Nanobody design against a halobacterial polyketide cyclase family protein

A surface that sets greasy methionine and phenylalanine side chains beside acidic loops poses a double problem: a binder has to cover the nonpolar groups without stranding nearby carboxylates away from water. The target here is such a surface, on a protein from Halobacteria annotated as polyketide cyclase / dehydrase and lipid transport. All structures and binding outcomes below are computed, and none is measured.

Target sequence: MHTVSSTRTIDTPVATVWNTIDDFGNVYRFHPDLEHSENINDAVTGEGAQRQCDFYDGGTIREEVVESVPEQRQVTNVFDLGSFPLKEMVGGFDLKPLDENSTEVTFTMSFVPKYGPVGWLMAKVMMNGQFRDIAEGILAGLDTHLQTGEVVGPDGNPEMEDAAPSARAA

Starting nanobody (VHH): QVQLQESGGGLVQPGGSLRLSCIASGRFIKRFRIGWFRQVPGKERTFVSGIGTGRNSPYYVNSVKGRFTISRDRAKNTVYLQMNSLKPEDTAVYYCAATNLSDGLTYWGQGTQVTVSS

The two are predicted to dock like this:
């Protein structure tokens, strides 16, 4: 089991950060690697909610909320990894209010690779770095989405072509 | 389809310097972690250094730490390996590599020869 994490301070109240994360089927709006996402069962929030995520590079995963503590913690298990070279993957948000207008957000990814001992060294060196970069990108995308209201594209910028400088929205 | 093209190899004396370049292209290449590997004839490719998209992601094997510096120009989709204080043991073909996590494929450049000798 490998674990990577990233932490970012976001100038947004914890309730607003939570409501964005808790809107489970709309994760593509802030996750820069996702082209689309959608709810796939009747539970649209909280434990047992399931979503499908479609990556720009053609990958697809399905995942379920396995822990939901409002304004504090969401843990998701990826129960359908598609073509990813993984046996297991779990993602989690942890929220810590710093003041009424600011939240410390930590995103943690835990995973088990599929490969054997011979391929392990190369994949370990590159895969941990890639997952750390993904975690950082998710938090930067969340921050951008919360500050601009725009859907975040694959380069981490808002999808709108004329939105090169991000606007702070109240 | 990811494509990688290395350049900057050559012949250099011990103690000298070279700068390798890797021009990367592909639809989502800015999100990929890119690394340098090297291969001595008759041996497997070994990792040298890697860099990601985040602000603090350079990584080096111990044998090159302090002598090599990896950097990334995101505007040009180019990764550089500045190699200083070169030793004969650094002689190898250097390959640029990128890994697509969602399908598990590794993409390789063609390689560039680095030779360190008197």
């Amino acid at each position: 089991m490998h674990t990577v994490s990233s932490t970012r301070t976001i100038d947004t109240p914890v309730a607003t950060v939570w409501n964005t994360i808790d809107d489970f089927g709309n994760v593509y709006r802030f996750h820069p690697d996702l082209e689309h996402s959608e709810n796939i069962n009747d539970a649209v929030t909280g434990e047992g909610a399931q979503r499908q995520c479609d990556f720009y590079d053609g990958g697809t995963i399905r995942e379920e909320v396995v822990e939901s503590v409002p304004e504090q913690r969401q843990v998701t298990n990826v129960f359908d990894l598609g073509s990813f070279p993984l046996k297991e993957m779990v993602g989690g948000f942890d929220l810590k209010p710093l003041d009424e207008n600011s939240t410390e957000v930590t995103f943690t990814m835990s995973f088990v690779p599929k490969y054997g001992p011979v391929g392990w060294l190369m994949a370990k060196v590159m895969m941990n770095g890639q997952f750390r970069d993904i975690a950082e990108g998710i938090l930067a995308g969340l921050d951008t989405h919360l500050q601009t209201g725009e859907v975040v594209g694959p380069d981490g910028n808002p999808e709108m072509e004329d939105a090169a400088p991000s606007a702070r929205a109240a | 389809q990811v494509q990688l093209q290395e350049s900057g190899g050559g012949l250099v004396q011990p103690g000298g310097s070279l700068r390798l370049s890797c021009i990367a292209s592909g639809r989502f290449i800015k999100r990929f972690r890119i690394g340098w590997f090297r291969q001595v004839p008759g041996k497997e490719r070994t990792f040298v250094s890697g860099i990601g998209t985040g602000r603090n992601s350079p990584y080096y094997v111990n044998s090159v730490k302090g002598r090599f510096t990896i950097s990334r120009d995101r505007a040009k989709n180019t990764v550089y390996l500045q190699m200083n204080s070169l030793k004969p043991e650094d002689t190898a073909v250097y390959y640029c590599a990128a890994t697509n996590l969602s399908d598990g494929l590794t993409y390789w450049g063609q390689g560039t020869q680095v030779t360190v000798s008197s």

Residues are numbered sequentially along each chain, not by an antibody scheme.

Step 1 is D103Q, in CDR3. Applied to the starting design, it is predicted to favor binding. The start has no reliable placement on the target, whereas the new glutamine lies against target D57 and hydrogen-bonds to its backbone. A flexible, neutral amide plausibly suits a spot where aspartate would face another acid. This variant becomes the current lead.

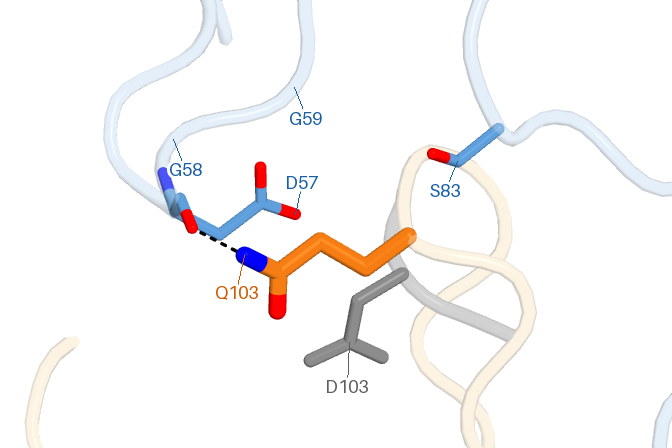
D103Q beside target D57, G58, G59 and S83, with the old side chain gray, the new one orange and target residues blue. Each close-up shows one of several predicted models, with close polar atoms joined by dashes; the text follows the consensus of the predictions, so the two can differ.

Step 2 combines I34L+T53D, in CDR1 and CDR2. This variant is expected to bind worse. In the lead, binder I34 grazes target M126 and the T53 backbone hydrogen-bonds to target D133; the variant cannot be placed reliably. Repulsion between the new aspartate and D133 is possible, but neither mutation is tested alone. Both are dropped.

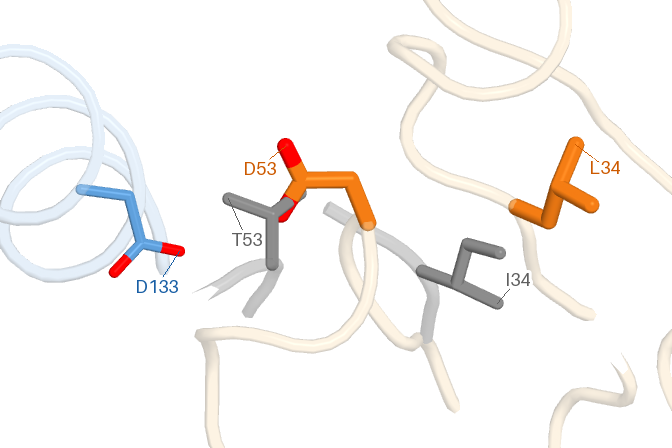
I34L+T53D, shown with target D133.

Step 3 is Q103H. Owing to this mutation, the modelled complex weakens sharply. The glutamine's contact and hydrogen bond with target D57 give way to an uncertain pose. Histidine also lacks a negative charge, so charge removal alone seems not to explain step 1; the amide's reach and geometry probably matter. Q103 stays.

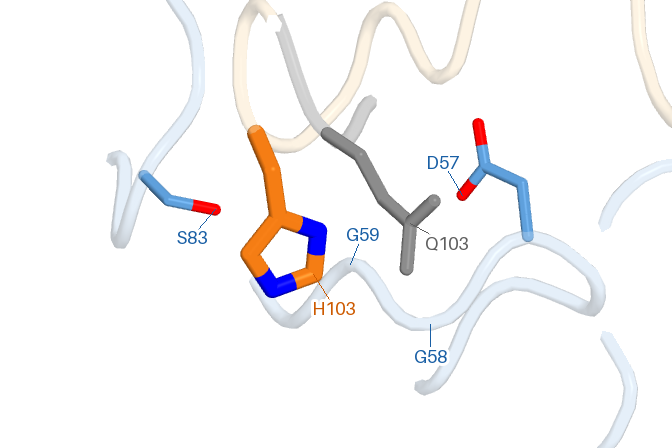
Q103H beside target D57, G58, G59 and S83.

Step 4 pairs G35D+T99S, in CDR1 and CDR3. Applied to the current lead, the pair disfavors predicted binding. Binder G35 sits at the edge of target M122 and M126, and T99 rests against target M122 and Q130. No dependable pose remains afterward. A charge beside the methionines or the loss of threonine's methyl could be responsible, and neither mutation is kept.

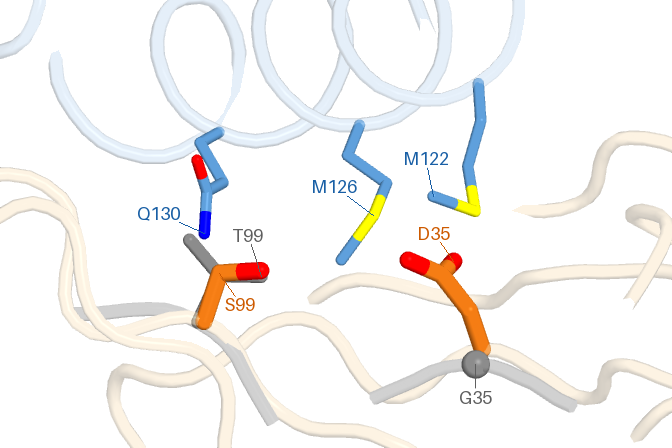
G35D+T99S with target M122, M126 and Q130.

Step 5 gives the N56K variant, in CDR2, which is computed to bind worse. Binder N56 has no consistent target partner at this stage, and the lysine variant has no trustworthy pose, so the contacts leave the loss unexplained. The lead is unchanged.

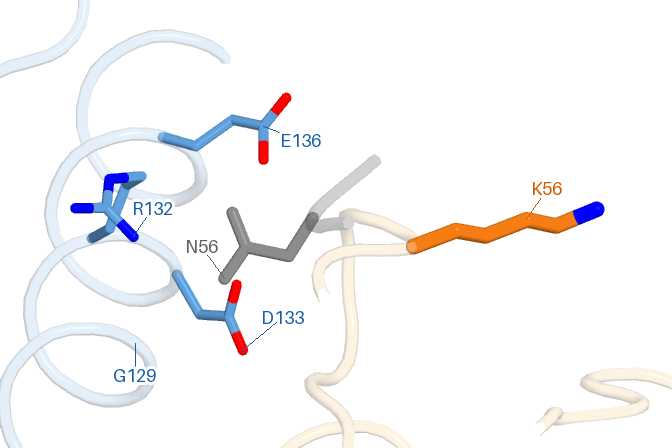
N56K with target G129, R132, D133 and E136.

Step 6 is A97Y+G104L, both in CDR3. With these mutations, the predicted complex weakens greatly. In the lead, binder A97 touches target M122, and G104 shares a main-chain hydrogen bond with target S83. The variant has no settled placement. Added bulk may crowd the interface or reshape the loop, though either position could be the cause. Both are discarded.

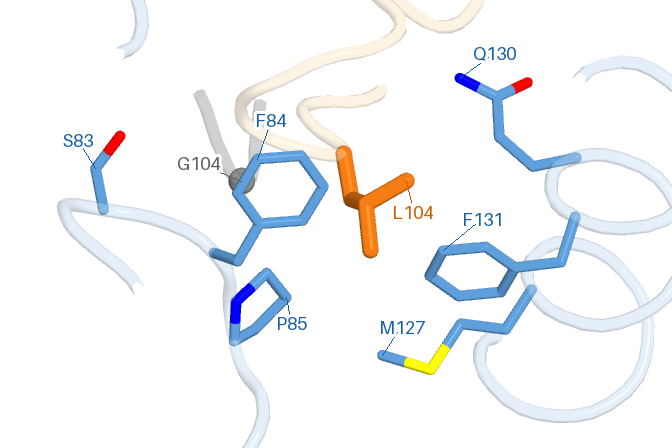
G104L among target S83, F84, P85, M127, Q130 and F131.

Step 7 is R33P+G104N, in CDR1 and CDR3. Applied to the current lead, the pair favors binding in the model. Binder R33 lies along target M126, G129 and Q130 and forms a salt bridge with D133; proline keeps only the Q130 contact. Binder N104 trades glycine's hydrogen bond with target S83 for contact with P85.

Elsewhere, binder R31 leaves target P32 and hydrogen-bonds to the backbone of target P154, while binder F32 meets target D57. Framework F47 settles against target M122 as binder A97 and T99 ease away from it. The better overall fit apparently outweighs the lost salt bridge. Both mutations carry forward, with their separate effects unknown.

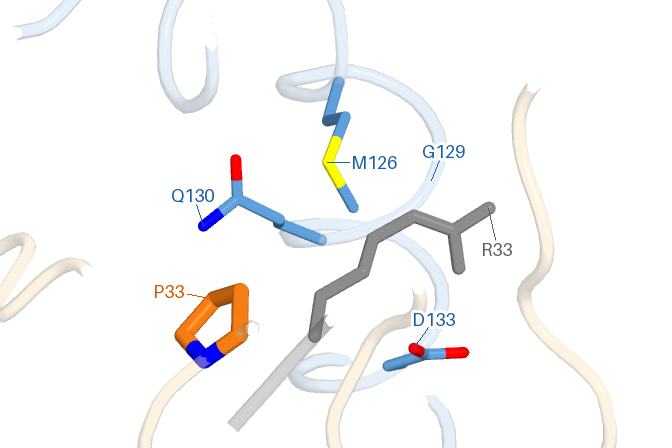
R33P with target M126, G129, Q130 and D133.

Step 8 makes the G52T+T99L variant, in CDR2 and CDR3, and it is predicted to bind better. Binder G52 only brushes target M126 and D133, whereas threonine fits against G129 and Q130 and hydrogen-bonds to D133. Leucine turns a glancing approach to target M122 and A123 into firm contact with M122. Binder T53 also gains packing and hydrogen bonds with target Q130, although binder T106 loses target G119. Each new side chain seems to fill spare room with suitable chemistry, and the pair joins the lead.

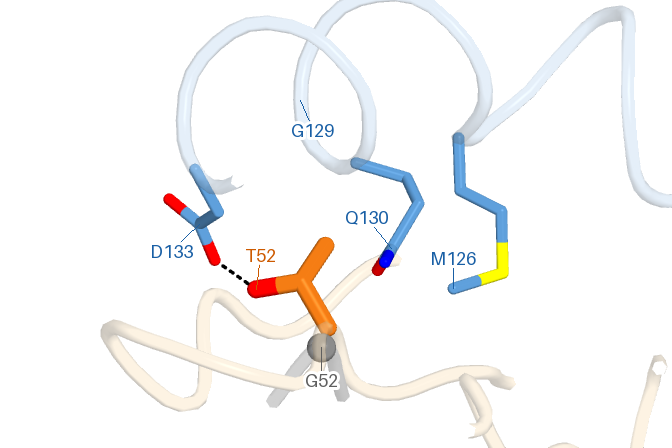
G52T with target M126, G129, Q130 and D133.

Step 9 is K30L, in CDR1. After this mutation, the modelled complex is about as stable as before. The lysine skims target D155, and leucine finds no lasting partner. Binder R31 gains contact with target P154, while binder T52 loses target G129 and the G54 backbone loses its bond to target D133. Position 30 looks peripheral, and K30 stays.

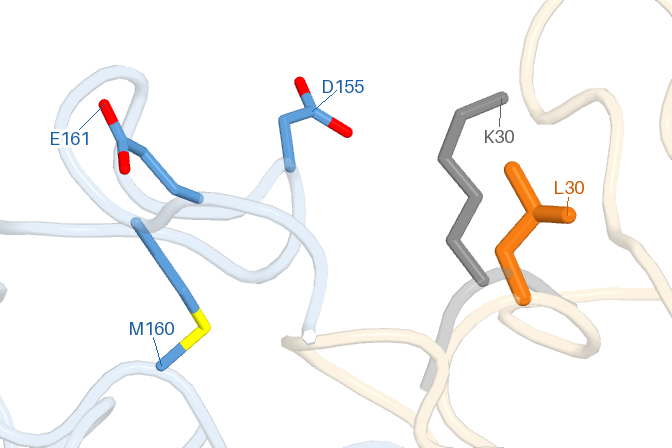
K30L with target D155, M160 and E161.

Step 10 is T53D+S57Y, both in CDR2. Applied to the current lead, the pair is expected to disfavor binding. Aspartate keeps the backbone hydrogen bond to target Q130 but loses threonine's side-chain bond and packing there. Binder S57 lightly touches target R132 and D133, and tyrosine merely grazes D133. The binder G54 bond to D133 also goes. As in step 2, an acid near D133 is a plausible but unisolated cause. Neither mutation is retained.

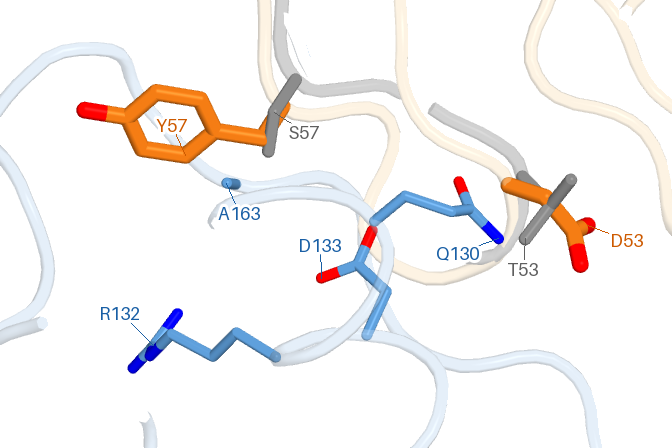
T53D+S57Y with target Q130, R132, D133 and A163.

Step 11 is T53S. Owing to this mutation, the predicted complex strengthens. Serine preserves the backbone and side-chain hydrogen bonds to target Q130, giving up only the packing. Binder F28 now reaches target D57, and binder R55 lies against target M160 and bonds to the E161 backbone. The hydroxyl appears to be the useful group, and removing the methyl may let nearby loops settle closer. S53 enters the lead.

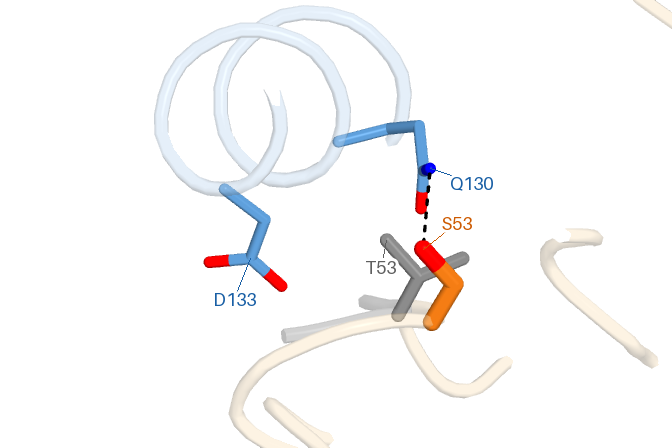
T53S beside target Q130 and D133.

Step 12 gives the N100S+L105V variant, in CDR3, which is computed to bind about the same. Binder N100 touches target D57 and bonds to its backbone; serine bonds to the D57 side chain, and binder Q103 takes up a backbone bond. That exchange may compensate. Neither residue at binder position 105 holds a target contact, and binder R55 loses target M160. The lead stands.

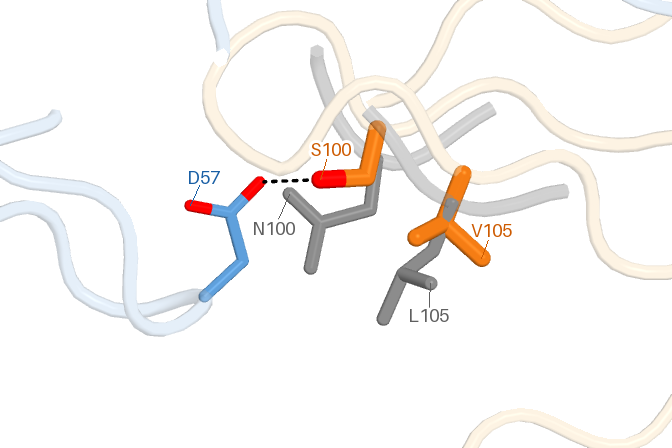
N100S+L105V with target D57.

Step 13 is K30S+I34M, in CDR1. With this pair, the complex keeps roughly its predicted strength. Neither original residue engages the target consistently. Serine just reaches target D155 and methionine skirts M122 and M126, while binder F28 loses target D57. Such faint contacts seem to add little, and the pair is set aside.

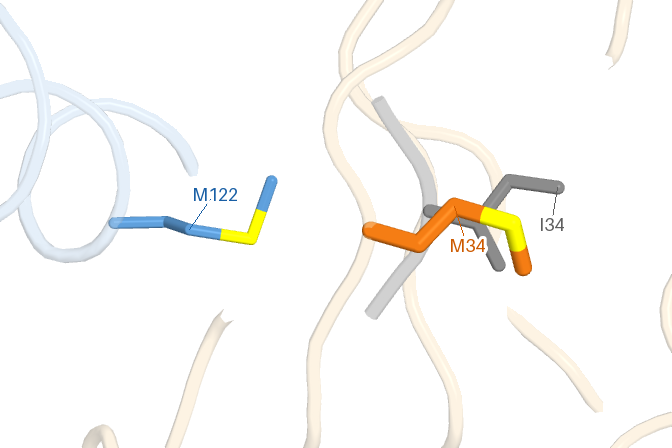
I34M with target M122.

Step 14 is F32Y+G50D, in CDR1 and CDR2. Applied to the current lead, it strongly disfavors predicted binding. Tyrosine keeps phenylalanine's contact with target D57, but aspartate presses against target M126, which glycine hardly reaches. The pose shifts: binder P33, F37 and L99 gather on M126, while binder F47, T52 and R55 lose their packing against target M122, Q130 and D133, respectively. A carboxylate against methionine is the likelier problem, though the tyrosine cannot be cleared. Both are dropped.

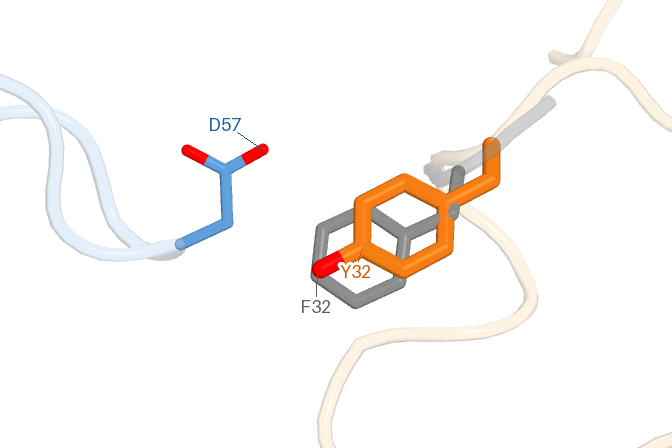
F32Y beside target D57.

Step 15 takes N100S alone, and the variant is expected to bind about the same. Serine again bonds to the side chain of target D57, with binder Q103 replacing asparagine's bond to the backbone. Binder R55 loses its contacts with target M160, E161 and A163 at no evident net cost. This suggests that L105V also matters little in step 12. N100 stays.

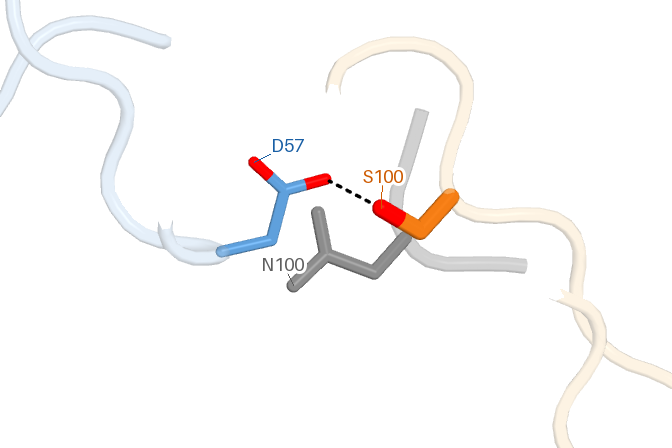
N100S beside target D57.

The best design is the lead from step 11, carrying R33P+G52T+T53S+T99L+D103Q+G104N. It is predicted to bind far better than the start, with a confidently modelled interface.

Final sequence: QVQLQESGGGLVQPGGSLRLSCIASGRFIKRFPIGWFRQVPGKERTFVSGITSGRNSPYYVNSVKGRFTISRDRAKNTVYLQMNSLKPEDTAVYYCAALNLSQNLTYWGQGTQVTVSS

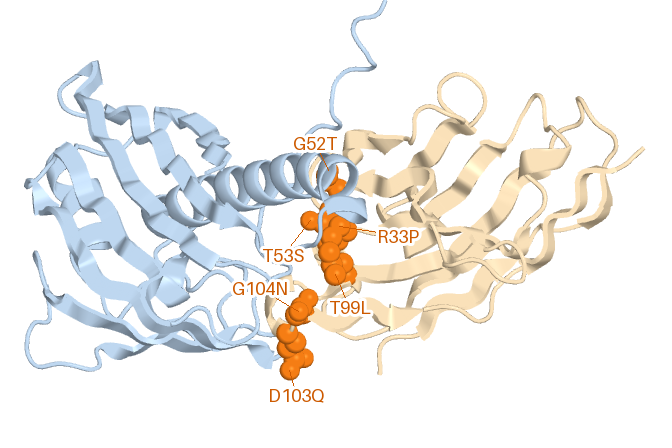
The final complex, with the target pale blue, the binder pale orange and the side chains that differ from the start as orange spheres.

On the target helix, the predictions favor small hydroxyl side chains facing the polar residues: binder T52 bonds to target D133, and S53 to target Q130. The adjoining nonpolar patch of M122, V125 and M126 takes aromatic cover from binder F47 and Y59. Binder L101 supplies aliphatic contact with target F84, P85 and F131. Proline at binder position 33, leucine at 99 and asparagine at 104 are supported only as members of pairs.

Around target D57, the favored binder residues are uncharged: aromatic F28 and F32, and polar N100, S102 and Q103, with serine tolerated at 100. Other acids meet arginines, with binder R31, R55 and R74 forming salt bridges to target D33, E136 and D162, respectively, although no step varies these positions.

The predictions argue against aspartate or histidine at binder position 103 and lysine at 56. Less directly, through paired mutations, they also disfavor enlarging 97 and 104 together and placing acids at 35, 50 or 53, where the binder faces the target's methionines or approaches D133.